Shaping a minibinder for the cation-independent mannose-6-phosphate receptor

How does a small protein cover a surface where greasy side chains lie beside charged ones? Burying nonpolar groups is generally favorable, but taking water away from a charge is costly unless a partner replaces it. This is the problem posed by our target, an MRH domain of the human cation-independent mannose-6-phosphate receptor. All structures and binding outcomes here are computed rather than measured.

Target sequence: KTCSLSGEQQDVSIDLTPLAQSGGSSYISDGKEYLFYLNVCGETEIQFCNKKQAAVCQVKKSDTSQVKAAGRYHNQTLRYSDGDLTLIYFGGDECSSGFQRMSVINFECNKTAGNDGKGTPVFTGEVDCTYFFTWDTEYACVK

Starting binder, 87 residues: MTPEQRADLAFLARRAVREGGTIPFSLPPSPDQPAADLEISREGGPFKIRFPESKVTVTDEADLDRLPPDEREVARVLLKMLRRARR

Computed backbone of the complex, before any changes:
């Protein structure tokens, strides 16, 4: 459960630590009905998400008391293969089907990303309580 | 389907969107989702998910009923993930 990945097959090193947010700050992705609060290298520290231990926190726009962990920080997998960097947070709050929510973050290398190179995650959709995000950032670049 | 199996399918979907050719994959079993072998390919058209055991090729939801139930759920989830993958 790390914020970095050493290249085992390709001698690559990836460190997402610069993306970490603290002090009550988090990234925000707009998913129409919901806002998603995201962090890497730590839990989301937004008050709505208190005690959820979430890395991805889903809040209903029309009723901010409806808050779900869409993936918990301590349940994560970071995978890299052939230029694909994917961070998966699972073990979130259960959906009506009994499945625990999880989030898939697909990082893309972008050396000119905004937000001082950090970029921002963008919600791209949901598949049965699995939430997808794309995140262009310079910190996903390897070489 | 376990979170680990879903993670495996999510990673596979992203790889399939970026790479050409045929990608073979074996989904490890779990108590509620038996193992499944499949291949994903894209030869200038929509993605094709081929299941060697049942000999069914899936390109959209209309094809799902041709699969046995265990393969159907894998195909259903994978189809949706392929559509959500960035590329």
């Amino acid at each position: 459960k790390t914020c970095s990945l050493s290249g085992e097959q390709q001698d690559v090193s990836i460190d997402l630590t610069p993306l970490a947010q603290s002090g009550g700050s988090s990234y925000i992705s707009d998913g129409k009905e919901y806002l998603f609060y995201l962090n890497v290298c730590g839990e989301t520290e937004i008050q709505f998400c208190n005690k959820k231990q979430a890395a991805v926190c889903q809040v209903k726009k029309s009723d901010t008391s409806q808050v779900k962990a869409a993936g918990r920080y301590h349940n994560q997998t970071l995978r890299y293969s052939d230029g694909d960097l994917t961070l998966i947070y699972f073990g979130g709050d259960e959906c009506s089907s009994g499945f625990q929510r999880m989030s898939v973050i697909n990082f893309e290398c972008n050396k000119t990303a905004g937000n001082d190179g950090k970029g921002t995650p963008v919600f791209t959709g949901e598949v049965d309580c699995t939430y997808f995000f794309t995140w262009d950032t310079e910190y996903a670049c390897v070489k | 389907m376990t979170p680990e199996q879903r993670a495996d399918l999510a990673f596979l979907a992203r790889r399939a969107v970026r790479e050409g050719g045929t990608i073979p994959f074996s989904l490890p079993p779990s108590p509620d989702q038996p193992a499944a072998d499949l291949e994903i390919s894209r030869e200038g058209g929509p993605f094709k998910i081929r299941f060697p055991e049942s000999k069914v090729t899936v390109t959209d939801e209309a094809d799902l009923d041709r699969l046995p139930p265990d393969e159907r759920e894998v195909a259903r989830v994978l189809l949706k993930m392929l559509r959500r993958a960035r590329r």

The binder meets the target's strands and loops with helices 1 and 3. Each round makes substitutions in the working design, meaning the best one so far, and is judged against it.

Q: Round 1. True or false: p.Phe11His weakens predicted binding.

A: False, it becomes far stronger. On binder helix 1, Phe11 rests against target Arg79 and Thr86. Histidine instead lies against target Ser81 and Asp82 and hydrogen-bonds to Asp82. A smaller, polar ring plausibly suits these polar surroundings, although other contacts move too: binder Ala10 and Met81 gain nonpolar contacts, while binder Arg14 loses some hydrogen bonds. His11 enters the working design.

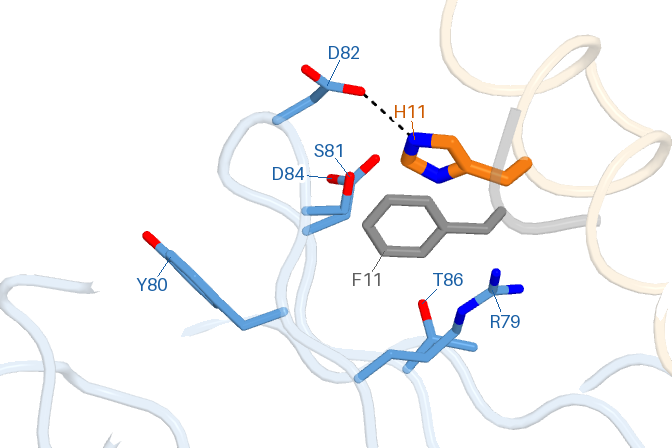
p.Phe11His near target Arg79, Ser81, Asp82 and Thr86, with the old side chain gray, the new one orange and target residues blue. In every panel, a dashed line is a polar contact in that particular model; the text follows the consensus of the predictions, so the two can differ.

Q: Round 2. Assume p.Arg86Ala is introduced. Is binding predicted to drop?

A: No, it is predicted to rise. Neither side chain at this helix 3 position keeps a steady hold on the target, so contacts do not explain the gain. Ala86 is kept.

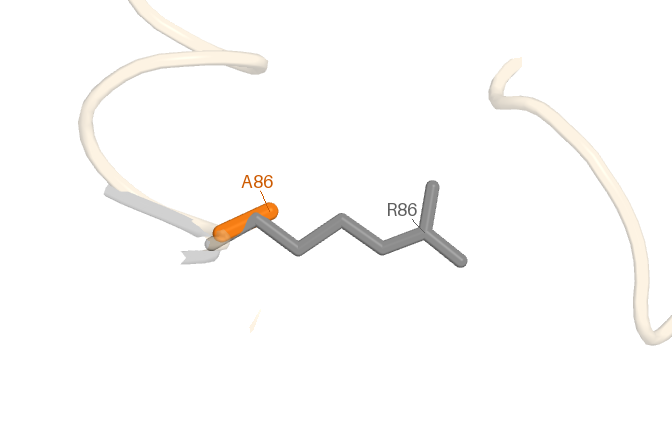
p.Arg86Ala, with no target residue near enough to draw.

Q: Round 3. Is the variant with p.Thr2Ser, p.Asp8Ala, p.Pro46Ala and p.Arg84Val a poorer predicted binder?

A: No, it is a slightly better one. On helix 3, Val84 gives up arginine's hydrogen bond to target Thr124 and contact with Val127, but sits against Thr124, Gly125 and Phe132, a reasonable setting for a compact nonpolar group. On helix 1, Ala8 loses aspartate's salt bridge to target Arg79. Binder Ser2, in a loop, only grazes target Phe99, and binder position 46, in strand 3, has no lasting contact either way. This round alone cannot assign the credit, and all four substitutions carry forward.

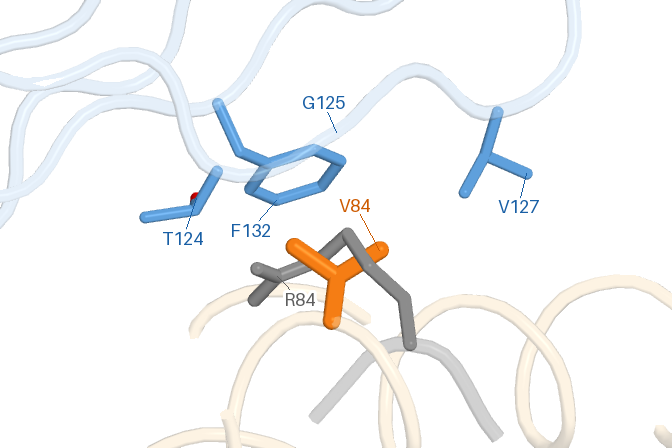
p.Arg84Val beside target Thr124, Gly125, Val127 and Phe132.

Q: Round 4. Does p.Lys55Pro hurt binding?

A: No, predicted binding is essentially unchanged. Proline often disturbs strands, but no cost shows at this position in binder strand 4, where neither residue steadily engages the target. The working design keeps Lys55.

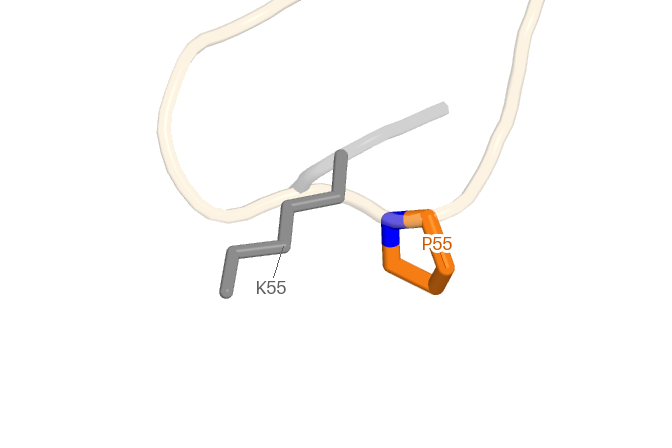
p.Lys55Pro, with no target residue within drawing distance.

Q: Round 5. I need a binder at least as good as the working design. Does p.Arg6Ile clear that bar?

A: No, it is predicted to fall short. Arg6, on helix 1, lies against target Phe99 and Met102 while hydrogen-bonding to Thr130 and the backbone of Val127 and Asp128. Isoleucine preserves the packing, but its side chain cannot form hydrogen bonds, which probably accounts for the loss. Arg6 stays.

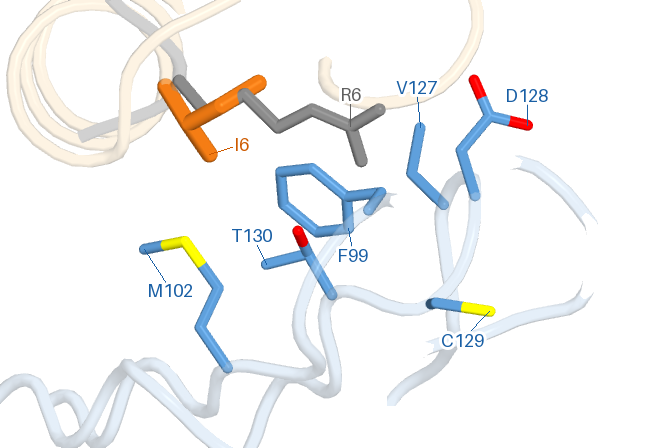
p.Arg6Ile among target Phe99, Met102, Val127, Asp128 and Thr130.

Q: Round 6. How does binding shift, if at all, with p.Pro3Val, p.Arg6Ile, p.His11Ala and p.Arg14Lys together?

A: Computed binding hardly shifts. All four lie on helix 1. Val3 contacts target Phe90 and Met102 rather than Phe99, and Ile6 again lacks arginine's hydrogen bonds. Binder His11 by now hydrogen-bonds to target Arg79 and touches Thr86, contacts that alanine loses. Binder Lys14 preserves the salt bridges to target Asp84 and Glu108. Something in the combination apparently offsets the cost of Ile6, but no single substitution can be credited. None is adopted.

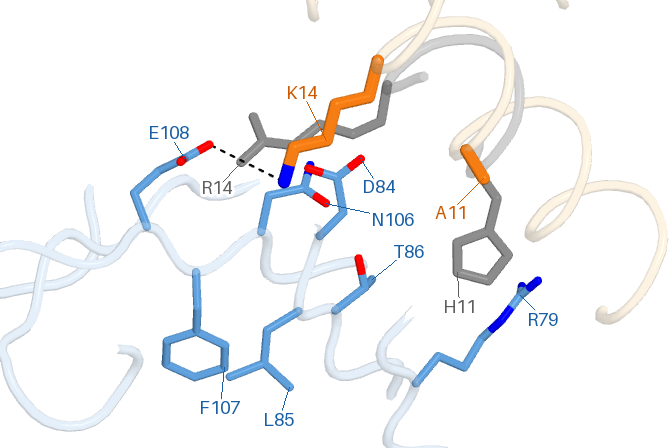
p.Arg14Lys and p.His11Ala near target Arg79, Asp84, Thr86, Asn106 and Glu108.

Q: Round 7. True or false: p.Met81Val makes a weaker binder.

A: True, it is predicted to be far weaker. From helix 3, Met81 reaches both Val127 and Phe132 of the target, whereas valine reaches only Phe132. Being nonpolar seems insufficient here, and methionine's length and flexibility probably let it cover the patch. Met81 is retained.

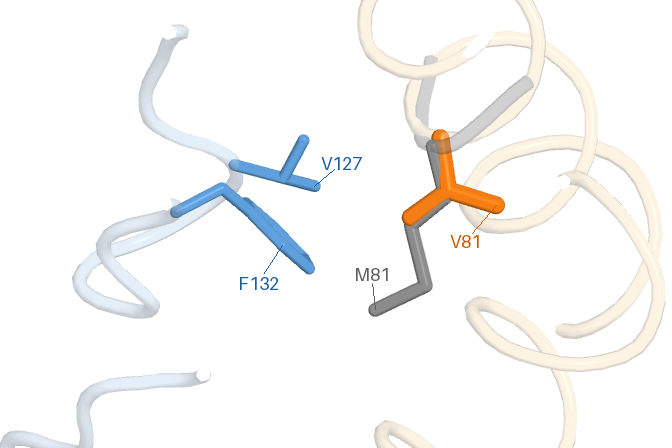
p.Met81Val with target Val127 and Phe132.

Q: Round 8. Suppose p.Val84Arg is introduced. Is binding predicted to drop?

A: Yes, steeply. The restored arginine on helix 3 leaves valine's place against target Thr124, Gly125 and Phe132 and forms salt bridges with Glu126 and Asp128. The binder shifts, and its Arg6 loses its hydrogen bonds to the target backbone. The new charge pairs apparently fail to repay the disturbed fit. This reversal isolates one substitution from round 3 and supports Val84 in the present design, where it remains.

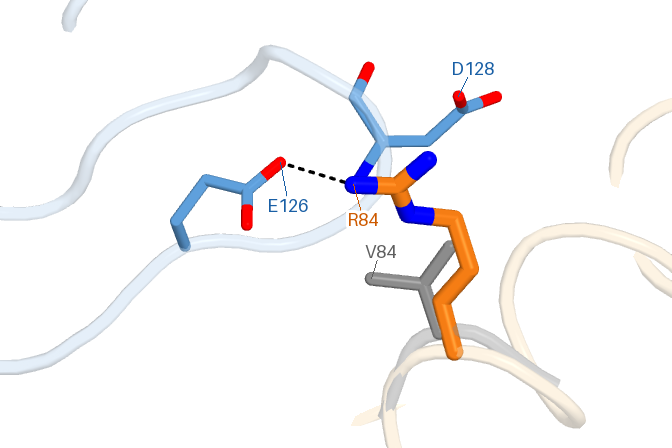
p.Val84Arg near target Glu126 and Asp128, with the old binder overlaid on the new pose.

Q: Round 9. Is the p.Arg15Tyr variant a poorer binder than the working design?

A: Yes, it is modelled as much poorer. Arg15, on helix 1, only brushes target Asp82, while tyrosine presses against it. Binder Arg18 also loses its salt bridge to target Glu108. Replacing a positive charge with a bulky ring beside an acidic loop may be the trouble, though the contacts do not fully explain so large a loss. Arg15 stays.

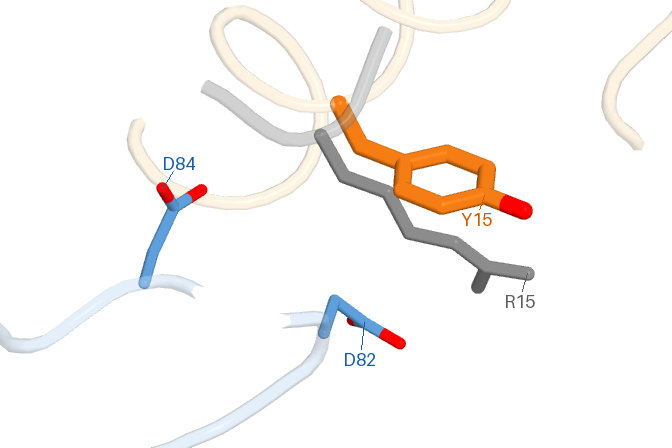
p.Arg15Tyr beside target Asp82 and Asp84.

Q: Round 10. Does combining p.Arg6Tyr, p.His11Ser, p.Arg76Tyr and p.Val84Ala hurt binding?

A: Yes, it hurts predicted binding badly. On helix 1, Tyr6 touches target Phe90 and Met102 without arginine's hydrogen bonds, while Ser11 still hydrogen-bonds to target Arg79. On helix 3, Tyr76 trades a salt bridge with target Asp128 for hydrogen bonds to it and packing against it and Phe99. Of valine's target partners, Ala84 keeps only Phe132. The whole binder also moves, so the blame cannot be apportioned. The set is discarded.

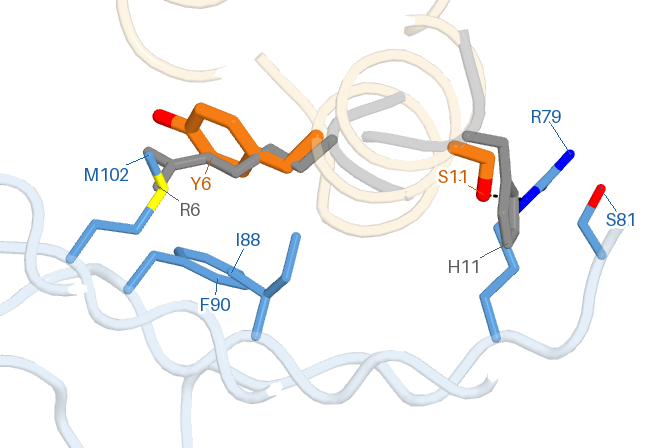
p.Arg6Tyr and p.His11Ser near target Arg79, Phe90 and Met102, with the old binder overlaid on the new pose.

Q: Round 11. I need to at least match the working design. Does p.His11Asp manage that?

A: Yes, it is predicted to roughly match it. Aspartate on helix 1 makes only glancing contact with target Arg79, losing histidine's hydrogen bond and packing. Those interactions therefore look dispensable, and round 1 may owe more to removing phenylalanine than to adding histidine. With no gain, His11 stays.

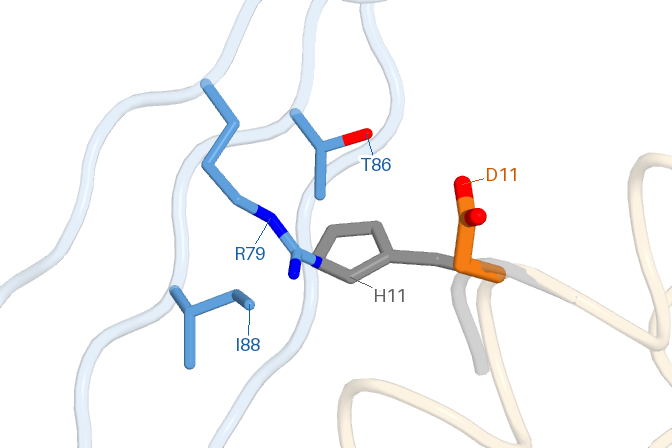
p.His11Asp near target Arg79, Thr86 and Ile88.

Q: Round 12. Can you tell me how binding shifts, if at all, with p.Met81Ala?

A: It is predicted to shift sharply downward. The binder can no longer be placed reliably on the target, so new contacts cannot be read. Alanine removes most of the helix 3 side chain that covers target Val127 and Phe132, which fits the need for reach suggested by valine. Met81 is retained.

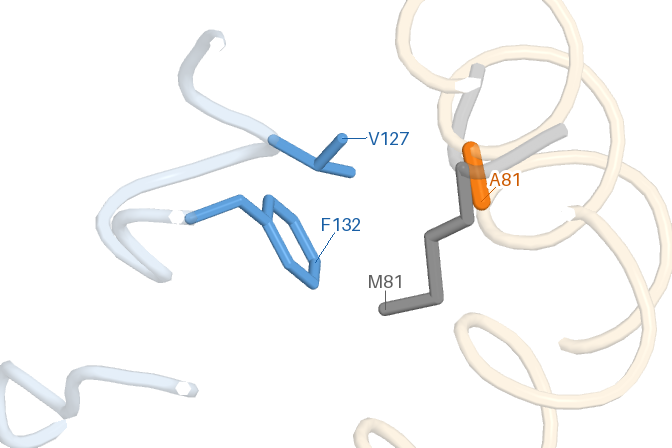
p.Met81Ala with target Val127 and Phe132.

Q: Round 13. True or false: p.Lys80Glu weakens binding.

A: False, predicted binding barely moves. Both side chains lean on target Val127 from helix 3, suggesting that their carbon stems matter more than their charges. The working design keeps Lys80.

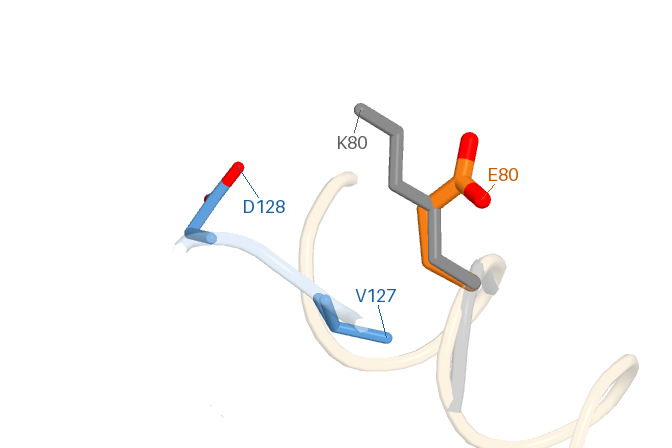
p.Lys80Glu beside target Val127 and Asp128.

Q: Round 14. Assume p.Arg6Ile, p.His11Glu, p.Arg76Ser and p.Met81Ala are made together. Is binding predicted to drop?

A: Yes, by a wide margin. No trustworthy bound arrangement emerges. The substitutions replace helix 1 residues that hydrogen-bond to the target, along with the helix 3 partners of target Asp128, Val127 and Phe132. Ala81 alone is very damaging and could suffice, but the others' shares are unknown. None is kept.

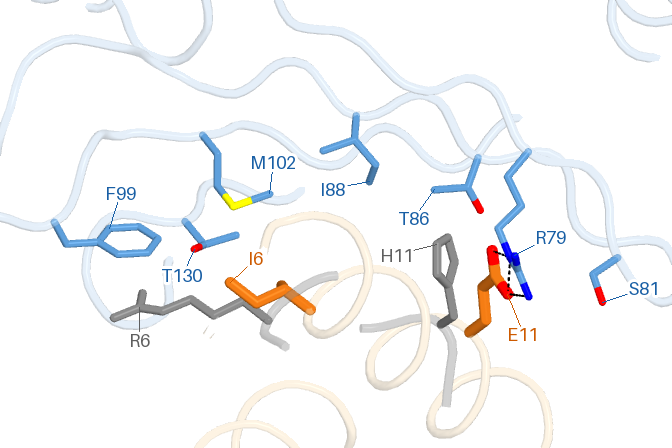
p.Arg6Ile and p.His11Glu with target Arg79, Thr86, Phe99, Met102 and Thr130.

The best design overall comes from round 3 and is predicted to bind far better than the start, with a confidently modelled interface. It carries p.Thr2Ser, p.Asp8Ala, p.Phe11His, p.Pro46Ala, p.Arg84Val and p.Arg86Ala.

Final sequence: MSPEQRAALAHLARRAVREGGTIPFSLPPSPDQPAADLEISREGGAFKIRFPESKVTVTDEADLDRLPPDEREVARVLLKMLRVAAR

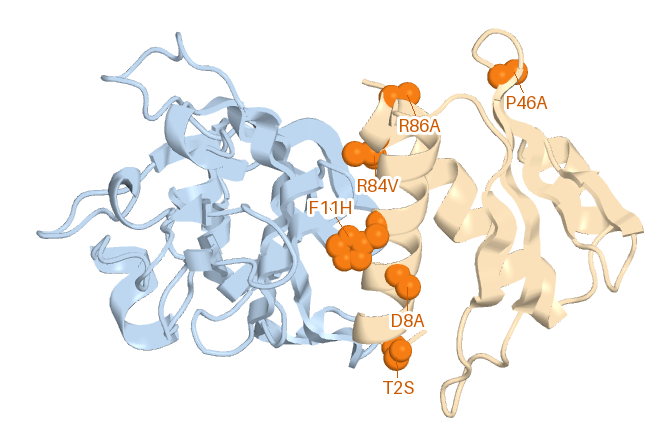
The final complex, with the target pale blue, the binder pale orange and side chains that differ from the start as orange spheres.

For this target, the predictions favor nonpolar cover of the patch around its Val127 and Phe132, using a long, flexible methionine at binder position 81 and a compact valine at 84. The favored design also meets acidic groups with positive ones: binder Arg14 and Arg18 pair with target Asp84 and Glu108, and binder Arg76 with target Asp128, though none is tested alone. Arginine is preferred at binder position 6, where it combines packing with hydrogen bonds, and at 15, beside the target's acidic loop.

Binder position 11 accepts histidine or aspartate, and 80 accepts either charge. The predictions argue against phenylalanine at 11, tyrosine at 15, a lone change to isoleucine at 6, arginine at 84 and a shortened side chain at 81.